# Exploring a minibinder against a DUF4365 protein

Target, a DUF4365 domain-containing protein from Cyanophyceae: MENKSCFHWIVRNNFDDADFWLVNKGSLKDLGNPVKQFQPYYTGLKCPVLILPEYGYYLCVYFQQIGVWRKYAIGATNYQSLRITDIRRIFNELSQQHSMQYNGGINVKITY

Starting minibinder, 71 residues: MKELAYLFLRNKDGSIDILKATEDENGKPYVKQITKLYPDKKELVEKDGKQYVFDKETGKYEDLNEFLRSQ

Predicted complex (target, then binder):
Amino acid sequence: MENKSCFHWIVRNNFDDADFWLVNKGSLKDLGNPVKQFQPYYTGLKCPVLILPEYGYYLCVYFQQIGVWRKYAIGATNYQSLRITDIRRIFNELSQQHSMQYNGGINVKITY
Amino acid sequence: MKELAYLFLRNKDGSIDILKATEDENGKPYVKQITKLYPDKKELVEKDGKQYVFDKETGKYEDLNEFLRSQ
């Protein structure tokens, strides 16, 4: 287990160099869904050095499934959004909770 | 269902949530917590590049992949 921790998620809009992007506008059911195609208005995420982009992607799938984003949704019932500051806060909090992990490459893709 | 990944999330209390990402027949991923490791009972360890779950009650090491599949 590594003793050094580098969990610095980079969170920006119009972020074409991100690892993946979060849907930040639309229906509540779609908010926070990670996507693999750049859109200038989606919030892009770049994983910390020690987290594989694929690991980060499935983590975001999980967060959306368990409703992490529901209390941060703002706007009308037919059109809601997530503020980038709330997204950044969640991932900054996540960085404080993560420790060094076992080699994610070995455990990220067990079946091929 | 295809298995895509296992994720390990360490909580502030030291416990570790172990999540499994799978894919349905349409290729849509979903993620499920399959177990939680409590720090007074189990520990993730690495020896010589191999990963194990150490059981603090029995003193035994289990290969991480075997442990994950048994969950």

The starting binder lays its strands against a helical patch of tyrosines and aliphatic side chains: target Y55, Y58, L59, V61 and Y62. Target Q65 and Q97 also meet the binder.

All structures and outcomes here are computed by a predictive model, not measured. Each mutant is built on and compared with the parent sequence, meaning the best binder design so far.

## L7->R/L9->F

Q: On the binder's first strand, L7 rests against target Y55, Y58 and L59, and L9 against target L59 and Y62. What is the predicted effect of L7->R/L9->F on binding?

A: Strongly negative. The model cannot place the mutant reliably. Arginine probably pays heavily for bringing a charge into a hydrophobic patch, though the larger phenylalanine may share the blame.

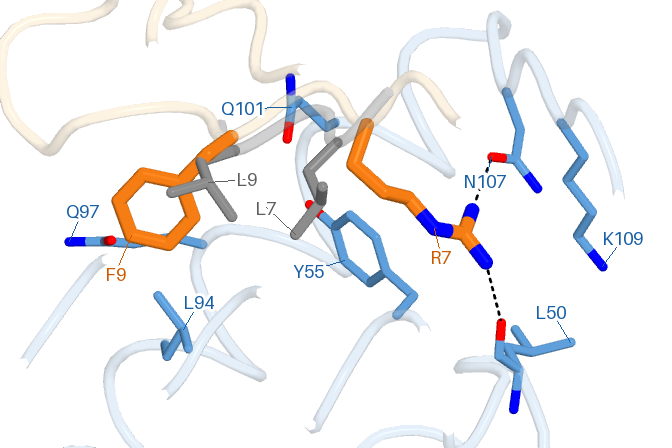
L7->R/L9->F is shown with target Y55, Q97 and K109, with old side chains gray, new ones orange and target residues blue. In every panel, a dashed line is a polar contact in that particular model; a bond that most other predictions lack is treated as absent in the text.

## L7->F/A21->V

Q: Binder L7 and second-strand A21 both contact target Y58. How does L7->F/A21->V affect the computed favourability of binding?

A: It goes down sharply, and no dependable complex emerges. Both replacements are hydrophobic but larger, which suggests crowding around target Y58 by one or both.

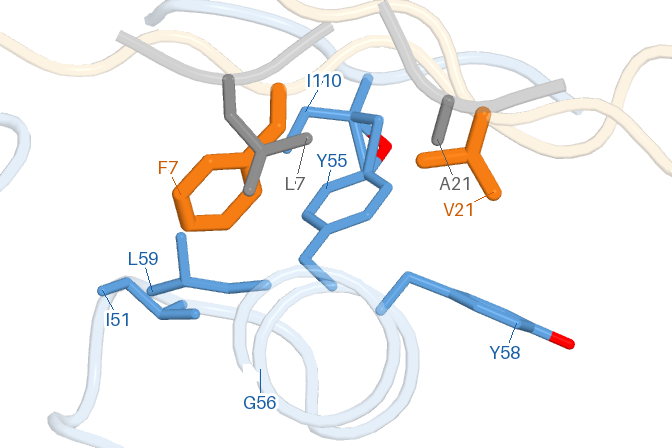
L7->F/A21->V is shown with target Y55, Y58 and L59.

## L9->F/L19->A

Q: Binder L9 and second-strand L19 both lean on target Y62. True or false: L9->F/L19->A is predicted to outperform the parent sequence.

A: False, it is expected to underperform badly, with no convincing binding position. Enlarging one leucine apparently does not make up for shrinking the other, although their separate effects are unknown.

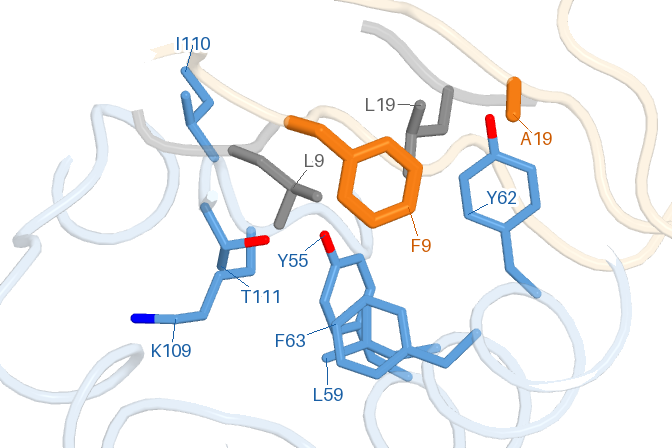
L9->F/L19->A is shown with target L59, Y62 and F63.

## P29->V/Y30->F

Q: On the binder's third strand, P29 contacts target Y58, while Y30 only grazes target V61 and Q65. Does P29->V/Y30->F hold the target more tightly in the model?

A: Seemingly yes, and both changes enter the parent sequence. V29 keeps the contact with target Y58, adds target V61 and hydrogen-bonds through its backbone to target Q65. F30 stays peripheral. Valine suits a strand better than proline and plausibly drives the gain, but it is not tested alone.

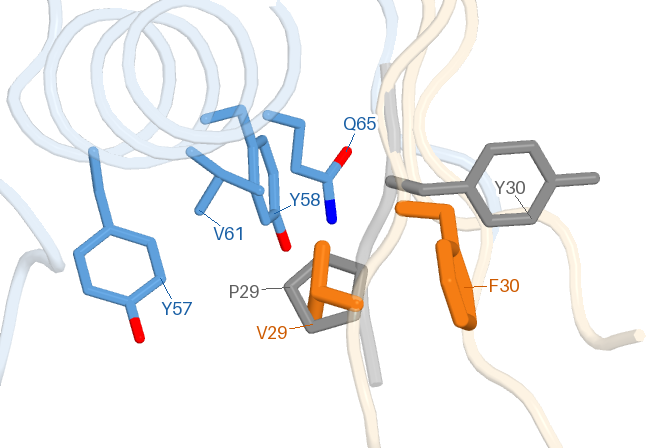
P29->V/Y30->F is shown with target Y58, V61 and Q65.

## Q51->T

Q: Binder Q51, on the fifth strand, lies against target I106. Could you tell me whether Q51->T tends to improve or spoil predicted binding?

A: It seems to do neither, so Q51 stays. T51 has no lasting target contact, and the binder shifts. Binder Y6 and F8 gain backbone hydrogen bonds with target Y102 and M100, respectively, while F8 leaves target N107. The gains and losses may cancel.

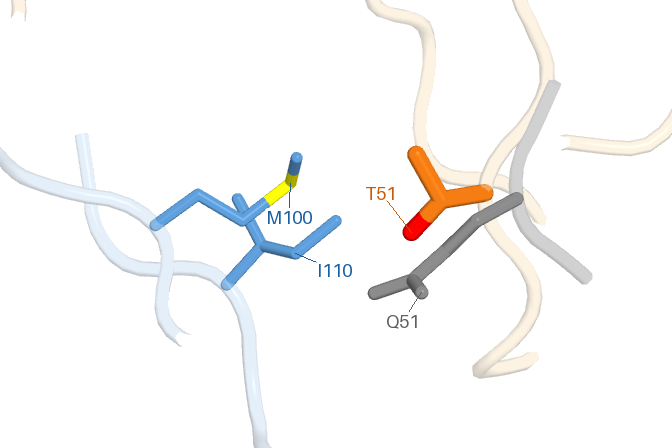
Q51->T is shown with target M100 and I110, the old binder overlaid on the new pose.

## E3->W/F30->A

Q: Binder E3, on the first strand, brushes target T111, and binder F30 brushes target Q65. Verdict on E3->W/F30->A?

A: Detrimental, by prediction. W3 finds no stable partner, A30 remains marginal, and the binder moves, separating its F8 from target N107. Such faint starting contacts explain little, though the ring at position 30 may support the binder's own sheet.

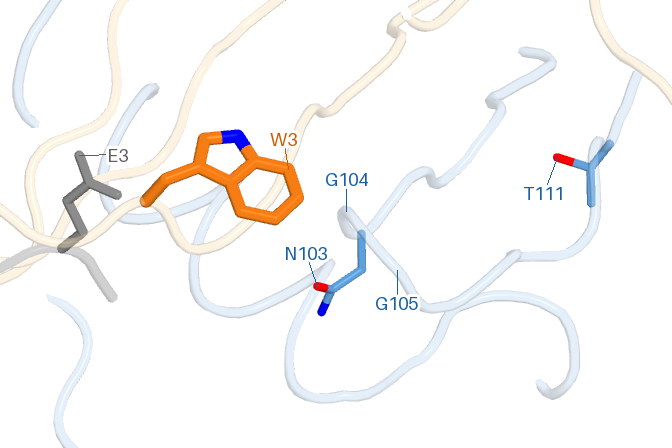
E3->W is shown with target N103, G104, G105 and T111.

## A5->F/Y6->K

Q: On the first strand, binder A5 sits against target Y58 and I110, and binder Y6 pairs its backbone with target K109. What is the effect of A5->F/Y6->K on modelled binding?

A: Strongly negative, with no trustworthy placement. Phenylalanine may not fit where a methyl group meets two target residues. Lysine can make the same backbone bonds as tyrosine but favors strands less, so it may also contribute.

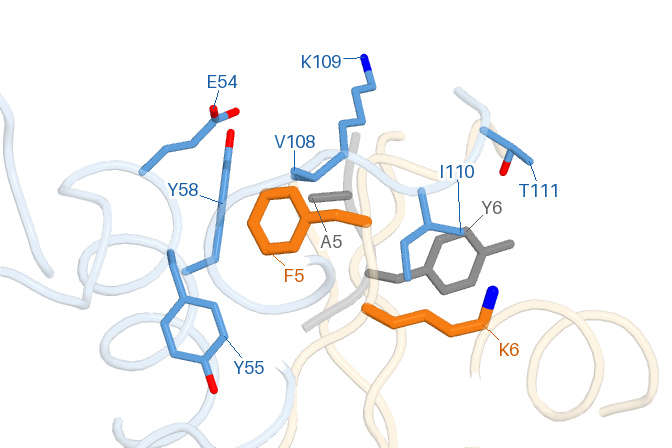
A5->F/Y6->K is shown with target Y58, K109 and I110.

## Y6->E/V31->Q

Q: Binder Y6 pairs with target K109. Binder V31, on the third strand, contacts target Y58, V61 and Y62, and its backbone bonds to target Q65. How is the computed favourability of binding affected by Y6->E/V31->Q?

A: It drops steeply, and the docking becomes uncertain. Glutamine puts a polar amide on a hydrophobic surface, while glutamate is a poor strand former. Either could be responsible.

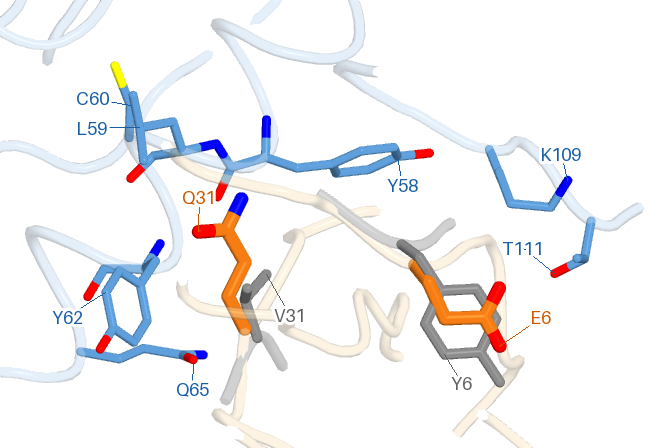
Y6->E/V31->Q is shown with target Y58, Y62, Q65 and K109, the mutant overlaid on the earlier pose.

## R10->P

Q: Binder R10, late in the first strand, makes only glancing contact with target Q97 and H98. True or false: R10->P would outperform the parent sequence in predicted binding.

A: True, by a wide margin, and P10 is carried forward. It settles against both target residues. A compact, rigid ring probably fits here better than a long, charged chain, and it may hold the backbone in a useful shape. With proline replaced in an earlier improvement, its value seems to depend on location.

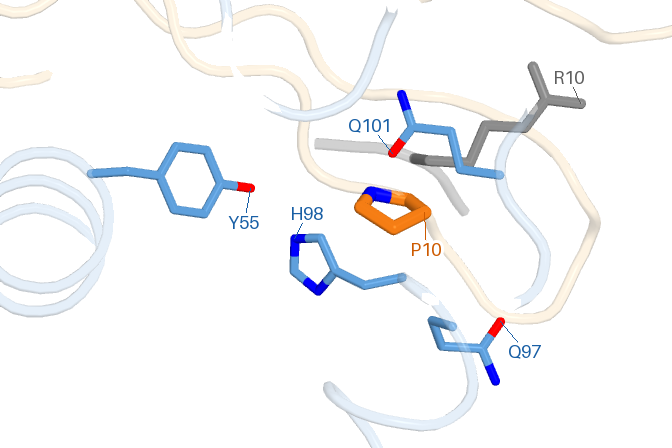
R10->P is shown with target Q97, H98 and Q101.

## L4->I

Q: Binder L4, on the first strand, rests on target Y58. Is L4->I expected to hold the target more tightly?

A: Seemingly not; its modelled grip stays similar, and L4 is retained. I4 still meets target Y58 and adds backbone hydrogen bonding with target T111, while the backbone of binder G14 bonds to target Q101. Extra hydrogen bonds need not improve a prediction.

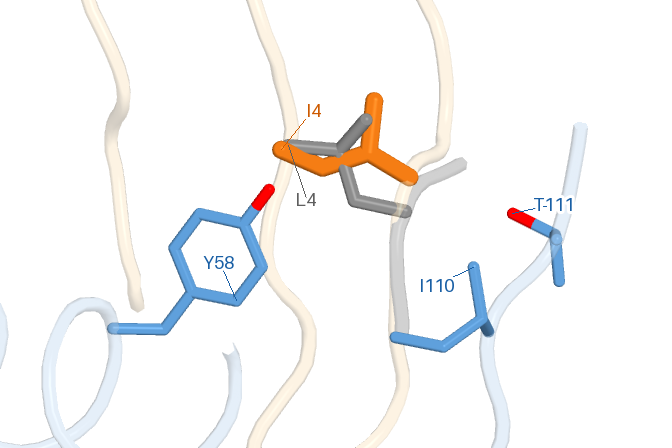
L4->I is shown with target Y58, I110 and T111.

## N11->Q/I18->V

Q: Binder N11 ends the first strand and just reaches target Q97, while second-strand I18 has no persistent target contact. Does N11->Q/I18->V tend to improve or spoil predicted binding?

A: It tends to improve it, and both changes join the parent sequence. The backbone of Q11 bonds to target Q101, and the binder shifts. Binder A5 gains target Y112, binder L7 gains target I110, and binder Y6 pairs its backbone with target T111. Binder P10 gives up its packing against target Q97 and H98, and now lies against target Q101 and I106 through V108.

Closer engagement of the target's C-terminal strand may explain the gain, but neither change can be credited alone.

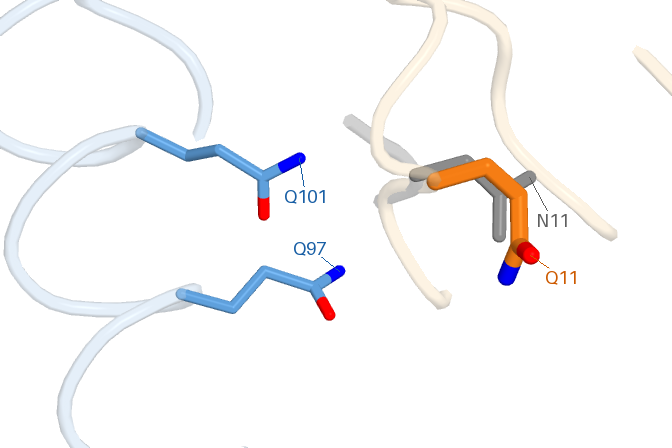
N11->Q is shown with target Q97 and Q101, the old binder overlaid on the new pose.

## V31->W/Q51->R

Q: Binder V31 nestles among target Y58, V61 and Y62, and binder Q51 now hydrogen-bonds to target K109. Verdict on V31->W/Q51->R?

A: Highly detrimental in the prediction. W31 touches the same residues and bonds to target Q65, while R51 reaches target G105 and I106, but the binder docks differently. The bulky indole may force that rearrangement, or the arginine may be repelled by target K109.

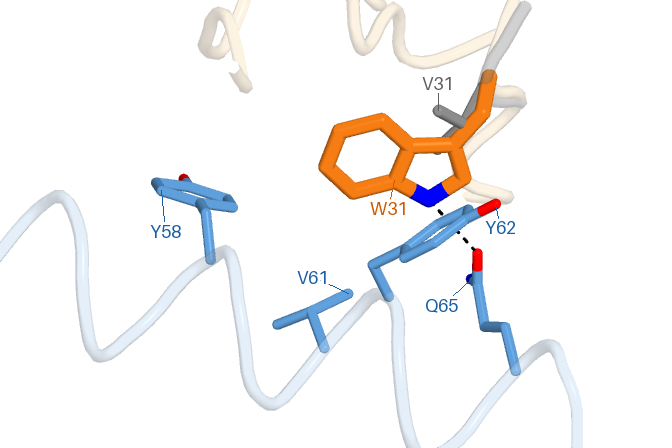
V31->W is shown with target Y58, V61, Y62 and Q65, the old binder overlaid on the new pose.

## L19->I

Q: Binder L19 reaches from the second strand to target Y62. What is the predicted effect of L19->I on binding?

A: Strongly negative. I19 still meets target Y62, but the binder shifts. Its A5 and L7 lose target I110, and its Y6 unpairs from target T111, despite new contacts near target Q97 and H98. Isoleucine has leucine's size but branches closer to the backbone, which may tilt the sheet enough to disturb distant contacts.

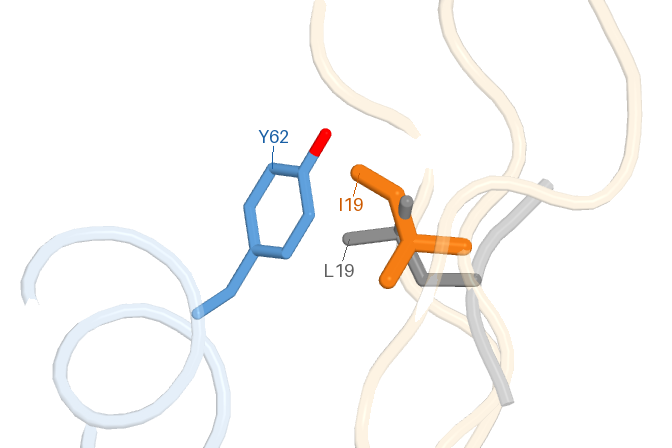
L19->I is shown with target Y62.

## L4->F/L7->F

Q: Binder L4 contacts target Y58, and binder L7 now contacts target Y55, Y58 and I110. What does L4->F/L7->F do to the computed favourability of binding?

A: It falls a long way. F4 leaves target Y58, and F7 trades target I110 for L59. As the binder moves, its F8 loses target K109 and its P10 loses target I106. Both mutants containing F7 fare poorly, hinting that the ring is too large, though neither isolates it.

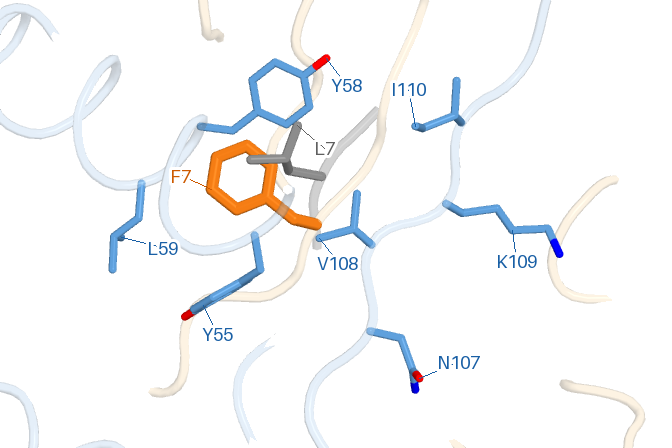
L7->F is shown with target Y55, Y58, L59 and I110.

## Q51->V

Q: Binder Q51 forms a hydrogen bond with target K109. True or false: Q51->V is predicted to bind better than the parent sequence.

A: False, it is predicted to underperform. V51 touches target K109, but its side chain cannot hydrogen-bond. Binder L7 also loses target I110, and binder P10 exchanges target Q97 and I106 for H98. The amide probably steadies this arrangement. That fits the neutral Q51->T result, which comes from a parent sequence lacking this bond.

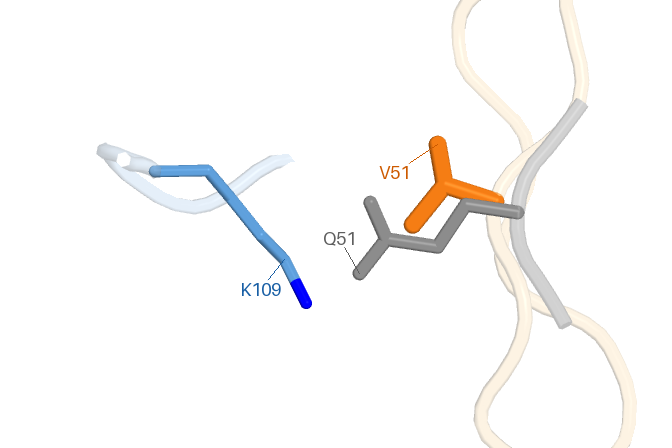
Q51->V is shown with target K109, the old binder overlaid on the new pose.

## L4->F/Y6->F

Q: Binder L4 lies on target Y58, and binder Y6 pairs its backbone with target T111. Does L4->F/Y6->F grip the target more tightly in the model?

A: Seemingly not; its predicted grip loosens greatly. The strand pairing slips by two residues, matching F4 with target T111 and F6 with target K109. Binder A5 and L7 lose target I110, and A5 also loses target Y112. Both mutants containing F4 lose that position's contact with target Y58, making it a suspect, but the missing tyrosine hydroxyl could matter too.

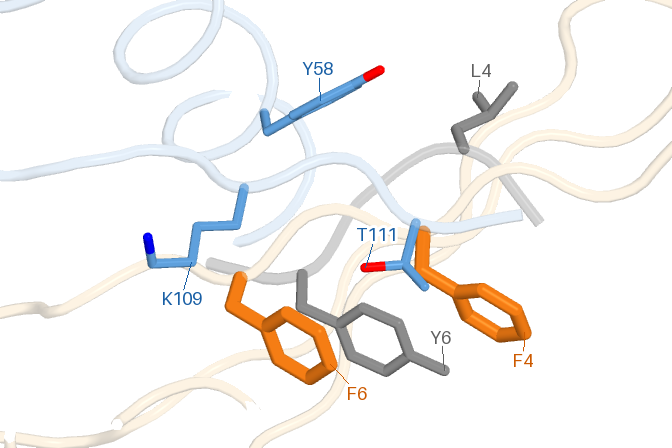
L4->F/Y6->F is shown with target Y58, K109 and T111.

## The resulting design

The best design carries P29->V/Y30->F, R10->P and N11->Q/I18->V. It has a confidently modelled interface and is predicted to bind far better than the start.

Final sequence: MKELAYLFLPQKDGSIDVLKATEDENGKVFVKQITKLYPDKKELVEKDGKQYVFDKETGKYEDLNEFLRSQ

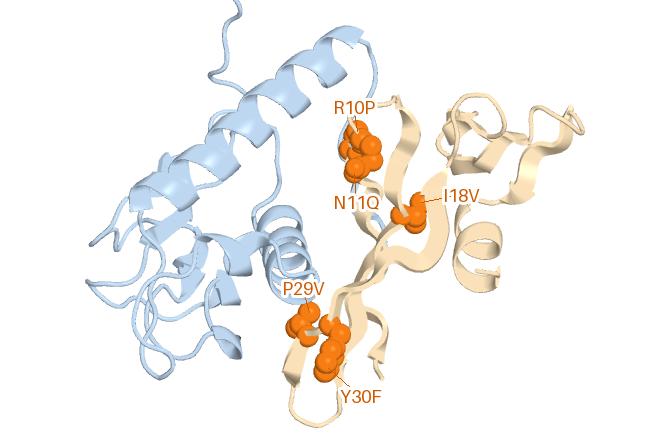
The whole final complex is shown with the target pale blue, the binder pale orange and side chains that differ from the start as orange spheres.

## What this target wants

The predictions favor closely fitting aliphatic side chains against the target's tyrosine-rich helix. Binder L4, A5, L7 and A21 gather around target Y58, binder L9 covers target L59, and binder L19 meets target Y62. Valines at binder positions 29 and 31 extend the patch to target V61, with their backbones bonded to target Q65.

They also favor engaging the target's C-terminal segment. The backbones of binder Y6 and F8 pair with target T111 and K109, and a glutamine at binder position 51 offers target K109 a hydrogen bond. Proline at binder position 10 gives the clearest gain from a single change, and neighbouring Q11 bonds through its backbone to target Q101.

The predictions argue directly against isoleucine at binder position 19 and valine at 51. Less certainly, because the evidence comes from paired changes, they discourage aromatic bulk at binder positions 4, 5, 7, 9 and 31, and charged or polar side chains at 7 and 31. On this hydrophobic face, side-chain shape appears to matter alongside hydrophobicity.